Side-chain replacements in a nanobody against a cystatin-A-like protein

A lysine on a helix stands out in this binding site, because it met the starting nanobody through a salt bridge, a hydrogen bond and nonpolar packing all at once. It belongs to the target, a cystatin-A-like protein from the carp family, Cyprinidae. All structures and effects on binding described here were computed, and none was measured.

Target sequence: MSNFGGWSDIKLFNPEVKRICFEVRPEIEKKIGTDFKIFIPVVYSSQLVAGKNYMFKVLVNVDGDGVCVHALIFQALPCDGGELIVTEIQYPKSVDDPLIPPEHLQK

Starting nanobody: QVQLQESGGGLVQAGGSLRLSCKASGIIVSQYITTWYRQAPGKERELVALITPFGPPYTVDSVKGRFTISRDNVQNTVYLEMNNLKPEDTAVYYCNALDFDTDPQYWGQGTQVTVSS

Here is the predicted structure of the unmutated complex.
């Protein structure tokens, strides 16, 4: 199965992806309008484009069944500056909500 | 010395159930993100379910509703309850523990689950 243009299987965060998630945390909080007390990256999926897209599931509240943010991040190629851009946020999400990328990116 | 010991695998007919256990020593399992992975022959290892130190579980879509991860802090053990098993669930199942803050990972040796039609 080819992942070119496709999204990866769901993966546990590693140190590199965790760094990216924490780097974009201020922008995520700004777009939602909330400073989260809990911010725990749980799982992600990624898509190779001209750059890289990430879909992050981040646990932000542990009360009850938990509350998550699903965030779409674009990482530009190094030759384009390597910038990280939060392109979409879905909030609130439950822990069990599937991590689904936007339809226009499901090629 | 940290050890994760999986058990509970075996041969089961489709529609059957198994309960996998991951007994930990050398760590307090409730302080780790504990994950079940599986690997079928010729395939990459894939995440199945995880439970965080705060307790909320997560299960991937392909097994949602059939598999349940849980933790017993007294026994220092994490479980994977597998119901309505299908032949495509056949794999070696691995337990993993990850300290989110310091990033050490520990792996068990795996337990074989074989689901016959």
């Amino acid at each position: 199965m080819s992942n070119f243009g496709g999204w990866s299987d769901i993966k546990l965060f590693n140190p590199e992806v965790k760094r990216i998630c924490f780097e974009v945390r201020p922008e995520i909080e700004k777009k939602i309008g909330t400073d989260f007390k809990i911010f725990i990256p749980v799982v992600y999926s990624s898509q190779l484009v001209a750059g890289k897209n990430y879909m992050f599931k981040v646990l932000v509240n542990v009360d009850g069944d938990g509350v998550c943010v699903h965030a779409l991040i674009f990482q530009a190629l190094p030759c384009d500056g390597g910038e990280l851009i939060v392109t979409e946020i879905q909030y609130p999400k439950s822990v069990d909500d599937p991590l689904i990328p936007p339809e226009h990116l499901q090629k | 010395q940290v050890q994760l010991q999986e058990s509970g695998g075996g041969l089961v007919q489709a529609g059957g159930s198994l309960r996998l256990s991951c007994k930990a020593s050398g760590i307090i399992v409730s302080q780790y993100i504990t994950t079940w992975y599986r690997q079928a022959p010729g395939k990459e290892r894939e995440l199945v379910a995880l439970i965080t130190p705060f307790g909320p579980p997560y299960t991937v879509d392909s097994v949602k509703g059939r598999f349940t991860i849980s933790r017993d802090n007294v026994q220092n053990t994490v479980y994977l309850e597998m119901n309505n098993l299908k032949p495509e669930d056949t794999a070696v199942y691995y337990c993993n523990a990850l300290d989110f803050d310091t990033d050490p990972q520990y792996w068990g040796q795996g337990t074989q689950v074989t689901v016959s039609s």

Numbering is sequential along each chain and follows no antibody scheme. The nanobody's CDR3 lay against that lysine, Lys18, while CDR2 covered mostly hydrophobic target residues, including Ile40, Val42 and Val43. Framework residues reached the target's Ile10, Leu12 and Asp96. Each design was compared with the baseline, meaning the best sequence up to that point.

F54I, in CDR2, was predicted to be helpful. Isoleucine packed against the target's Ile40 and Val62, as phenylalanine had, and the binder's Asp61 gained contact with target Pro98. A compact, branched side chain may fit this aliphatic patch better than a flat ring. This design became the baseline.

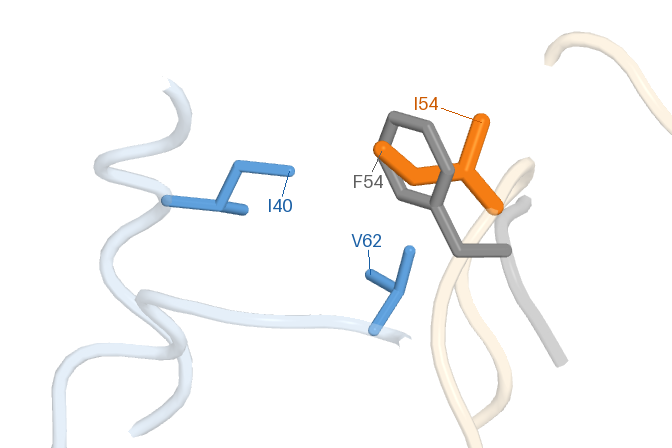
F54I beside target Ile40 and Val62, with the old side chain in gray, the new one in orange and target residues in blue. Only one of the repeated predictions is pictured each time, with dashes for its possible hydrogen bonds; a bond that most other predictions lack is treated as absent in the text.

P56R, also in CDR2, was expected to hurt badly. In the baseline, proline rested against the target's Leu59, Asp65, Gly66 and Val95. With arginine, no reliable binding arrangement emerged. Despite the nearby aspartate, a long, charged side chain may be hard to accommodate here.

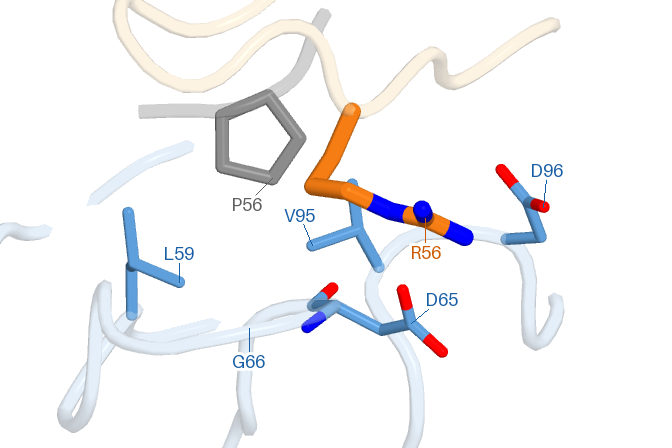
P56R with target Leu59, Asp65, Gly66, Val95 and Asp96.

The prediction for I54Y was that it would hurt. Tyrosine kept the contacts with target Ile40 and Val62, but the binder's Leu47 lost touch with target Lys11. Both aromatic residues had now fared worse than isoleucine, suggesting that shape mattered even when the partners stayed the same.

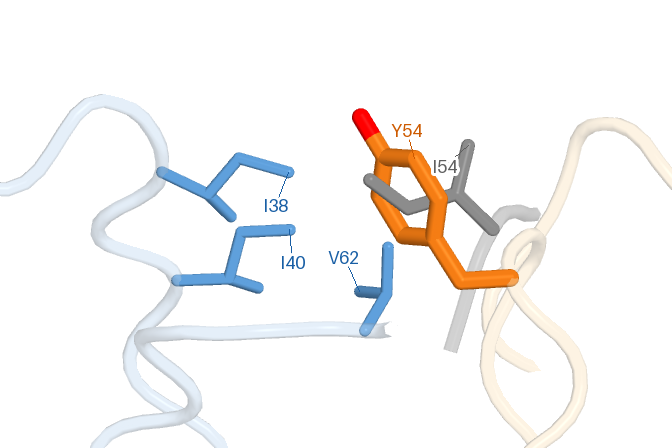
I54Y near target Ile38, Ile40 and Val62.

In CDR3, F100I was predicted to be very harmful. Phenylalanine had lain against the target's Lys18, Phe22 and Pro41, whereas isoleucine kept only the backbone hydrogen bond to Lys18. Packing by the binder's Leu47 and Leu98 also fell away, although its Thr35 gained contact with target Leu12. A broad ring probably spans the lysine's hydrocarbon stem and the neighboring rings in a way isoleucine cannot.

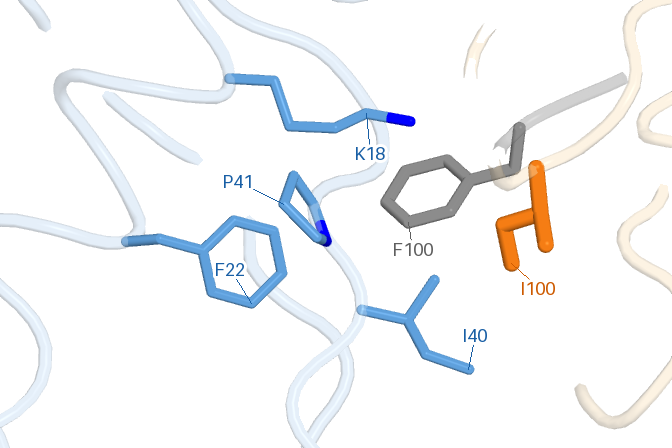
F100I with target Lys18, Phe22, Ile40 and Pro41.

L98W, another CDR3 replacement, was expected to hurt. Leucine had packed on the target's Leu12, and tryptophan reached Phe13 as well. However, the binder's Leu47 and Val60 lost their contacts with target Lys11 and Ile10, respectively. The larger ring may have gained its extra partner by displacing the framework.

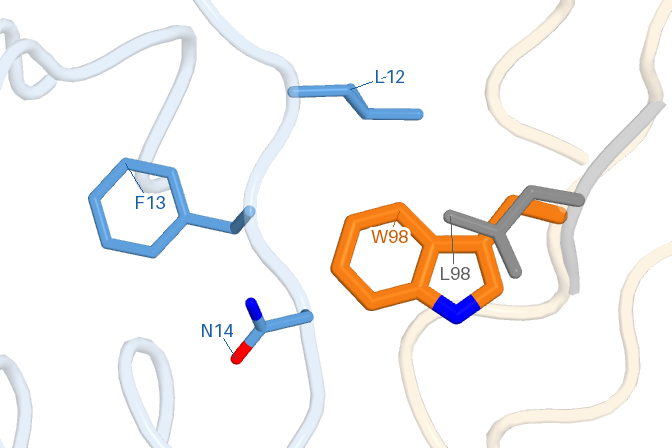
L98W next to target Leu12, Phe13 and Asn14.

P56Y came out as harmful in the prediction. Tyrosine retained proline's partners, added packing on target Val62 and formed hydrogen bonds to the backbone of Val62 and Gly64. Meanwhile, the binder's Ile54 lost target Ile40, its Asp61 lost Pro98 and its Leu98 lost Leu12. As with arginine, bulk seemed to be the problem, with local gains paid for elsewhere.

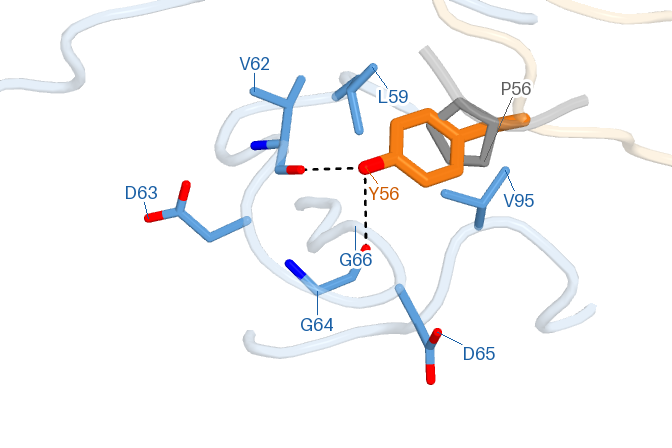
P56Y among target Leu59, Val62, Gly64, Asp65, Gly66 and Val95.

T35W, in CDR1, was expected to do great harm. Threonine had only grazed the target's Leu12, and the tryptophan variant could not be placed on the target with confidence. A light contact need not mean spare room, and the large indole may have crowded the interface.

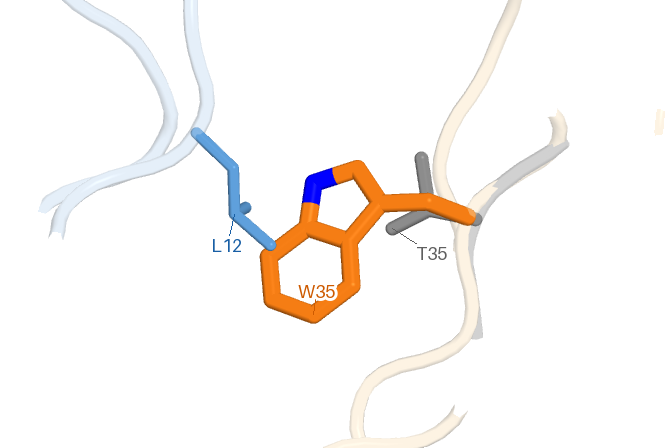
T35W laid onto the earlier design's pose, beside target Leu12.

I54V was predicted to be harmless, with no clear benefit. Valine, one carbon shorter, kept the contact with target Val62 but no longer reached Ile40. That contact thus appeared dispensable, and either branched aliphatic residue seemed to suit the position. The baseline kept isoleucine.

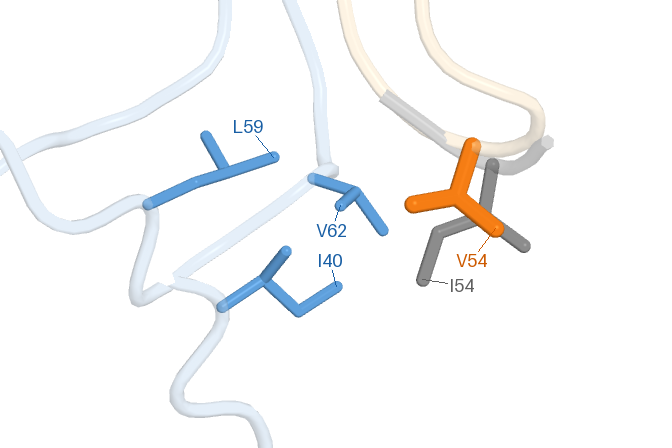
I54V with target Ile40, Leu59 and Val62.

P56A was expected to help. Of proline's target partners, alanine kept only Val95, and the binder's Ile54 and Asp61 lost Ile40 and Pro98. In exchange, the binder's Tyr37 gained contact with target Leu12, its Leu47 with Ile10 and its Tyr58 with Asp96. Given the results with arginine and tyrosine, a small side chain plausibly let the rest of the nanobody settle better. The baseline now carried F54I/P56A.

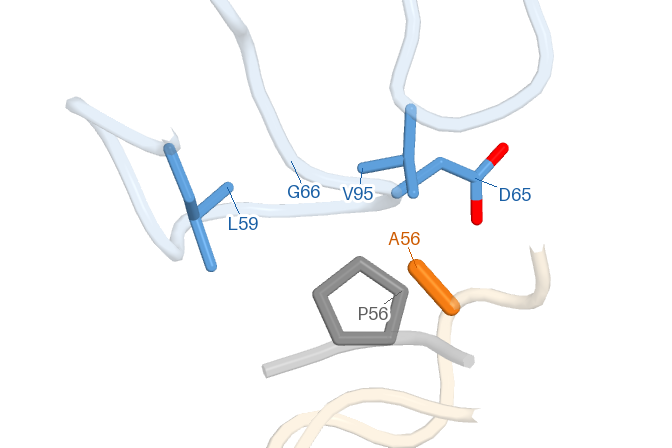
P56A with target Leu59, Asp65, Gly66 and Val95.

For Y58F, in CDR2, the predicted effect was neutral. Phenylalanine lay against the same target residues as tyrosine: Ile10, Val43, Lys57, Val95 and Asp96. The hydroxyl therefore seemed to add little, and tyrosine stayed in the baseline.

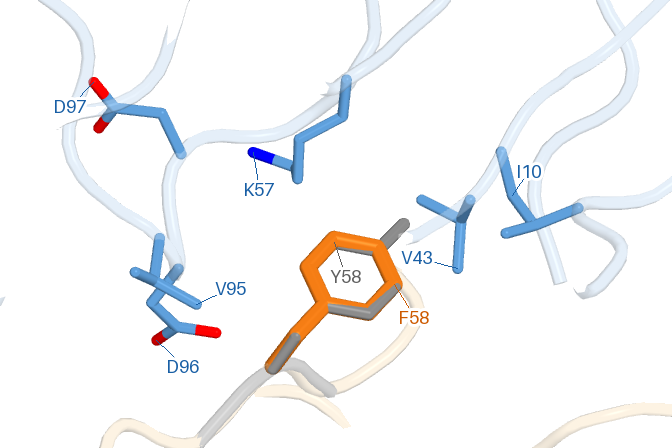
Y58F among target Ile10, Val43, Lys57, Val95, Asp96 and Asp97.

L98V was predicted to be harmful. In this baseline, leucine only brushed the target's Leu12 and Phe13. Valine brushed Leu12 alone, and the binder's Leu47 lost target Ile10. Since tryptophan had also fared poorly, leucine's intermediate size may suit this spot, though such light contacts explain little.

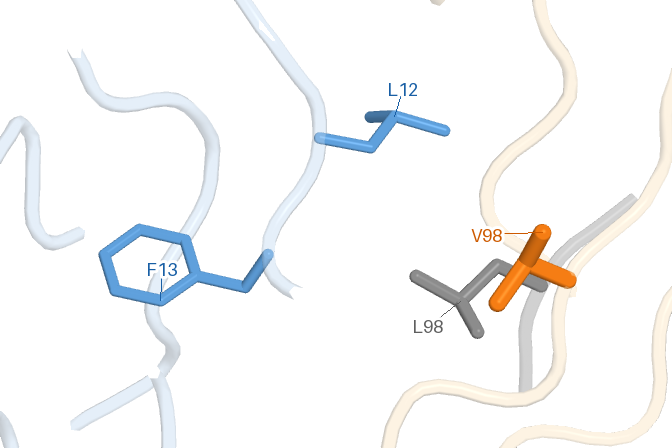
L98V beside target Leu12 and Phe13.

With P57I, in CDR2, binding was expected to suffer greatly. Both side chains made only glancing contact with the target's Val95 and Asp96. Yet the binder's Leu47 and Val60 came away from target Ile10, and its Tyr58 from Asp96. Proline restricts the backbone, so its role may be to hold this segment in shape.

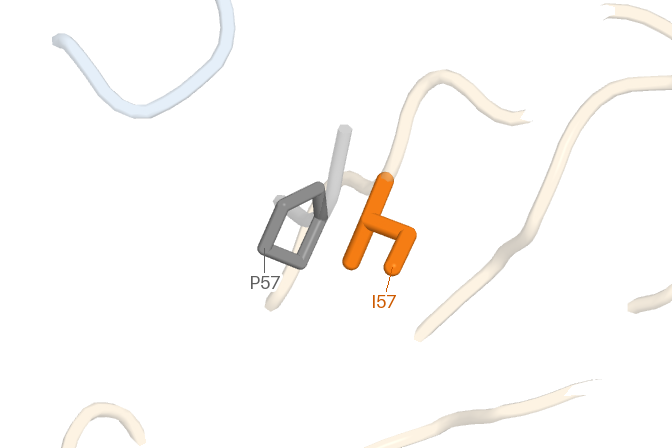
P57I, with no target residue close enough to be drawn.

The CDR2 replacement T52A was expected to hurt severely. Threonine had skimmed the target's Val42 and Val95, while alanine skimmed Leu59, and the binder's Leu47 and Val60 again lost target Ile10. The direct contacts hardly account for so large an effect. Threonine's hydroxyl or branching may support the loop's conformation.

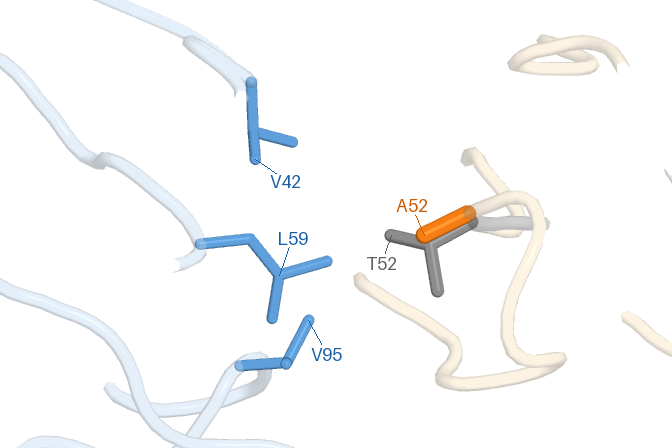
T52A near target Val42, Leu59 and Val95.

L50F, also in CDR2, was predicted to be highly harmful. Leucine had packed on target Val42, and phenylalanine added Val43, while the binder's Thr35 gained Leu12. But the binder's Tyr58 lost both Val43 and Ile10, and its Leu47 lost Ile10. The new ring apparently intruded on space that Tyr58 had used better.

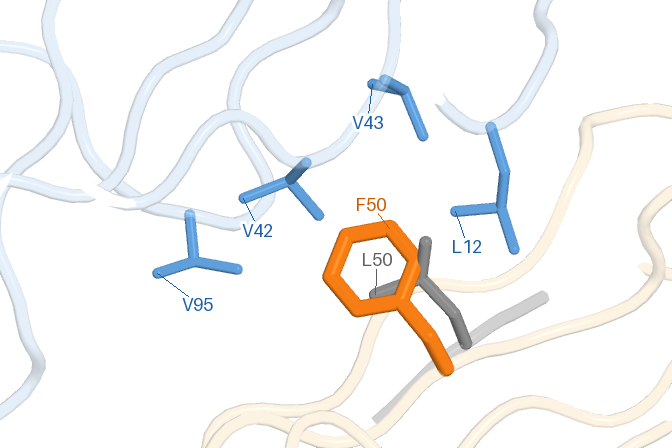
L50F with target Leu12, Val42, Val43 and Val95.

For Y58V, the prediction was severe harm. Tyrosine had bridged the target's Ile10, Val43, Lys57, Val95 and Asp96, and with valine no dependable complex was obtained. Because phenylalanine had been tolerated, the ring's reach and broad surface were probably what mattered.

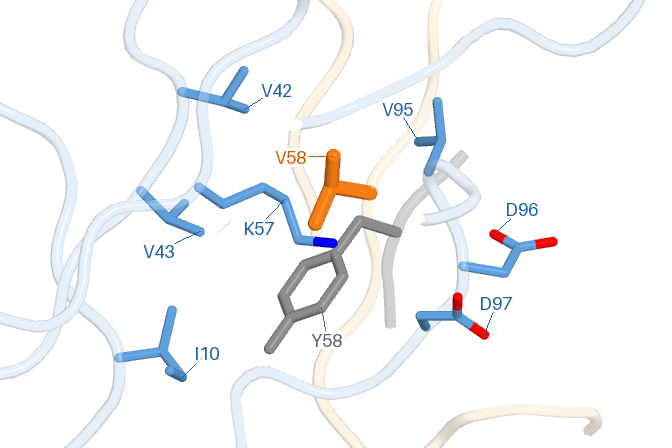
Y58V with target Ile10, Val42, Val43, Lys57, Val95 and Asp96.

T59Y, in CDR2, was expected neither to help nor to hurt. Threonine's backbone had formed a hydrogen bond with target Asp96, whereas tyrosine made no consistent contact. The binder's Thr35 gained target Leu12, while its Leu47 and Val60 lost Ile10. Similar losses had accompanied harmful replacements, so they alone could not explain an outcome. Threonine was retained.

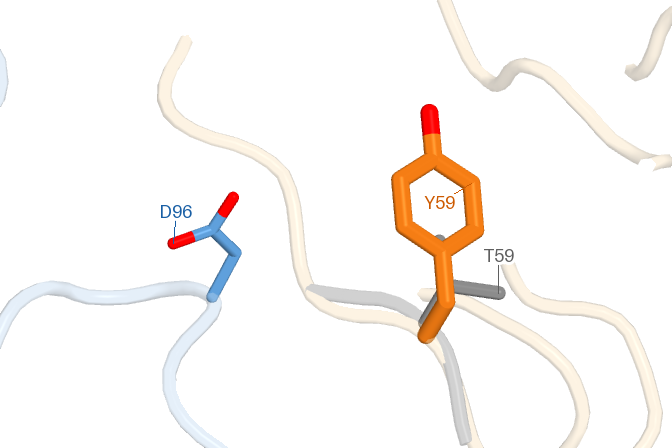
T59Y beside target Asp96.

The best design overall was F54I/P56A. It was predicted to bind far better than the starting nanobody, and its interface was modelled with confidence.

Final nanobody: QVQLQESGGGLVQAGGSLRLSCKASGIIVSQYITTWYRQAPGKERELVALITPIGAPYTVDSVKGRFTISRDNVQNTVYLEMNNLKPEDTAVYYCNALDFDTDPQYWGQGTQVTVSS

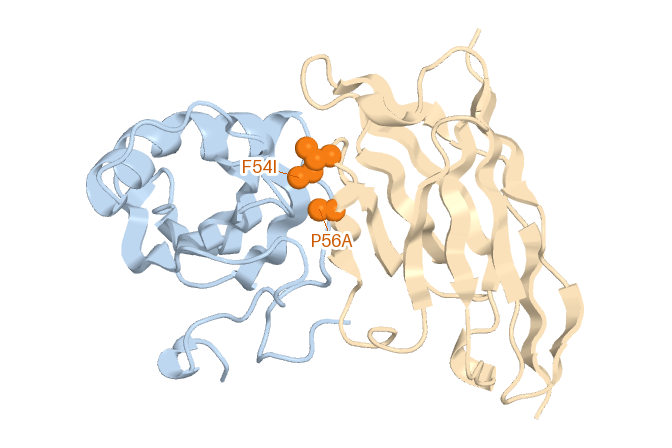
The final complex, with the target in pale blue, the binder in pale orange and the replaced side chains, Ile54 and Ala56, as orange spheres.

For this target, the predictions favored aromatic rings at two binder positions. At 58, tyrosine or phenylalanine covered the target surface around Ile10, Val43, Lys57 and Val95. At 100, phenylalanine lay across Lys18, Phe22 and Pro41. The final model also had salt bridges from binder Asp103 to target Lys18 and from binder Lys64 to target Asp96, plus framework packing around target Ile10 and Leu12, although those binder residues were never varied.

Elsewhere, the predictions favored modest side chains: isoleucine or valine at 54 against target Val62, alanine at 56 against Val95, and leucine at 50 and 98 near Val42 and Leu12, respectively. They also favored keeping the binder's Thr35, Thr52 and Pro57, even though these made little direct contact. They argued against branched aliphatic residues in place of the rings at 58 and 100, and against added bulk at 35, 50, 54, 56 and 98, where any new local contact tended to come with losses elsewhere.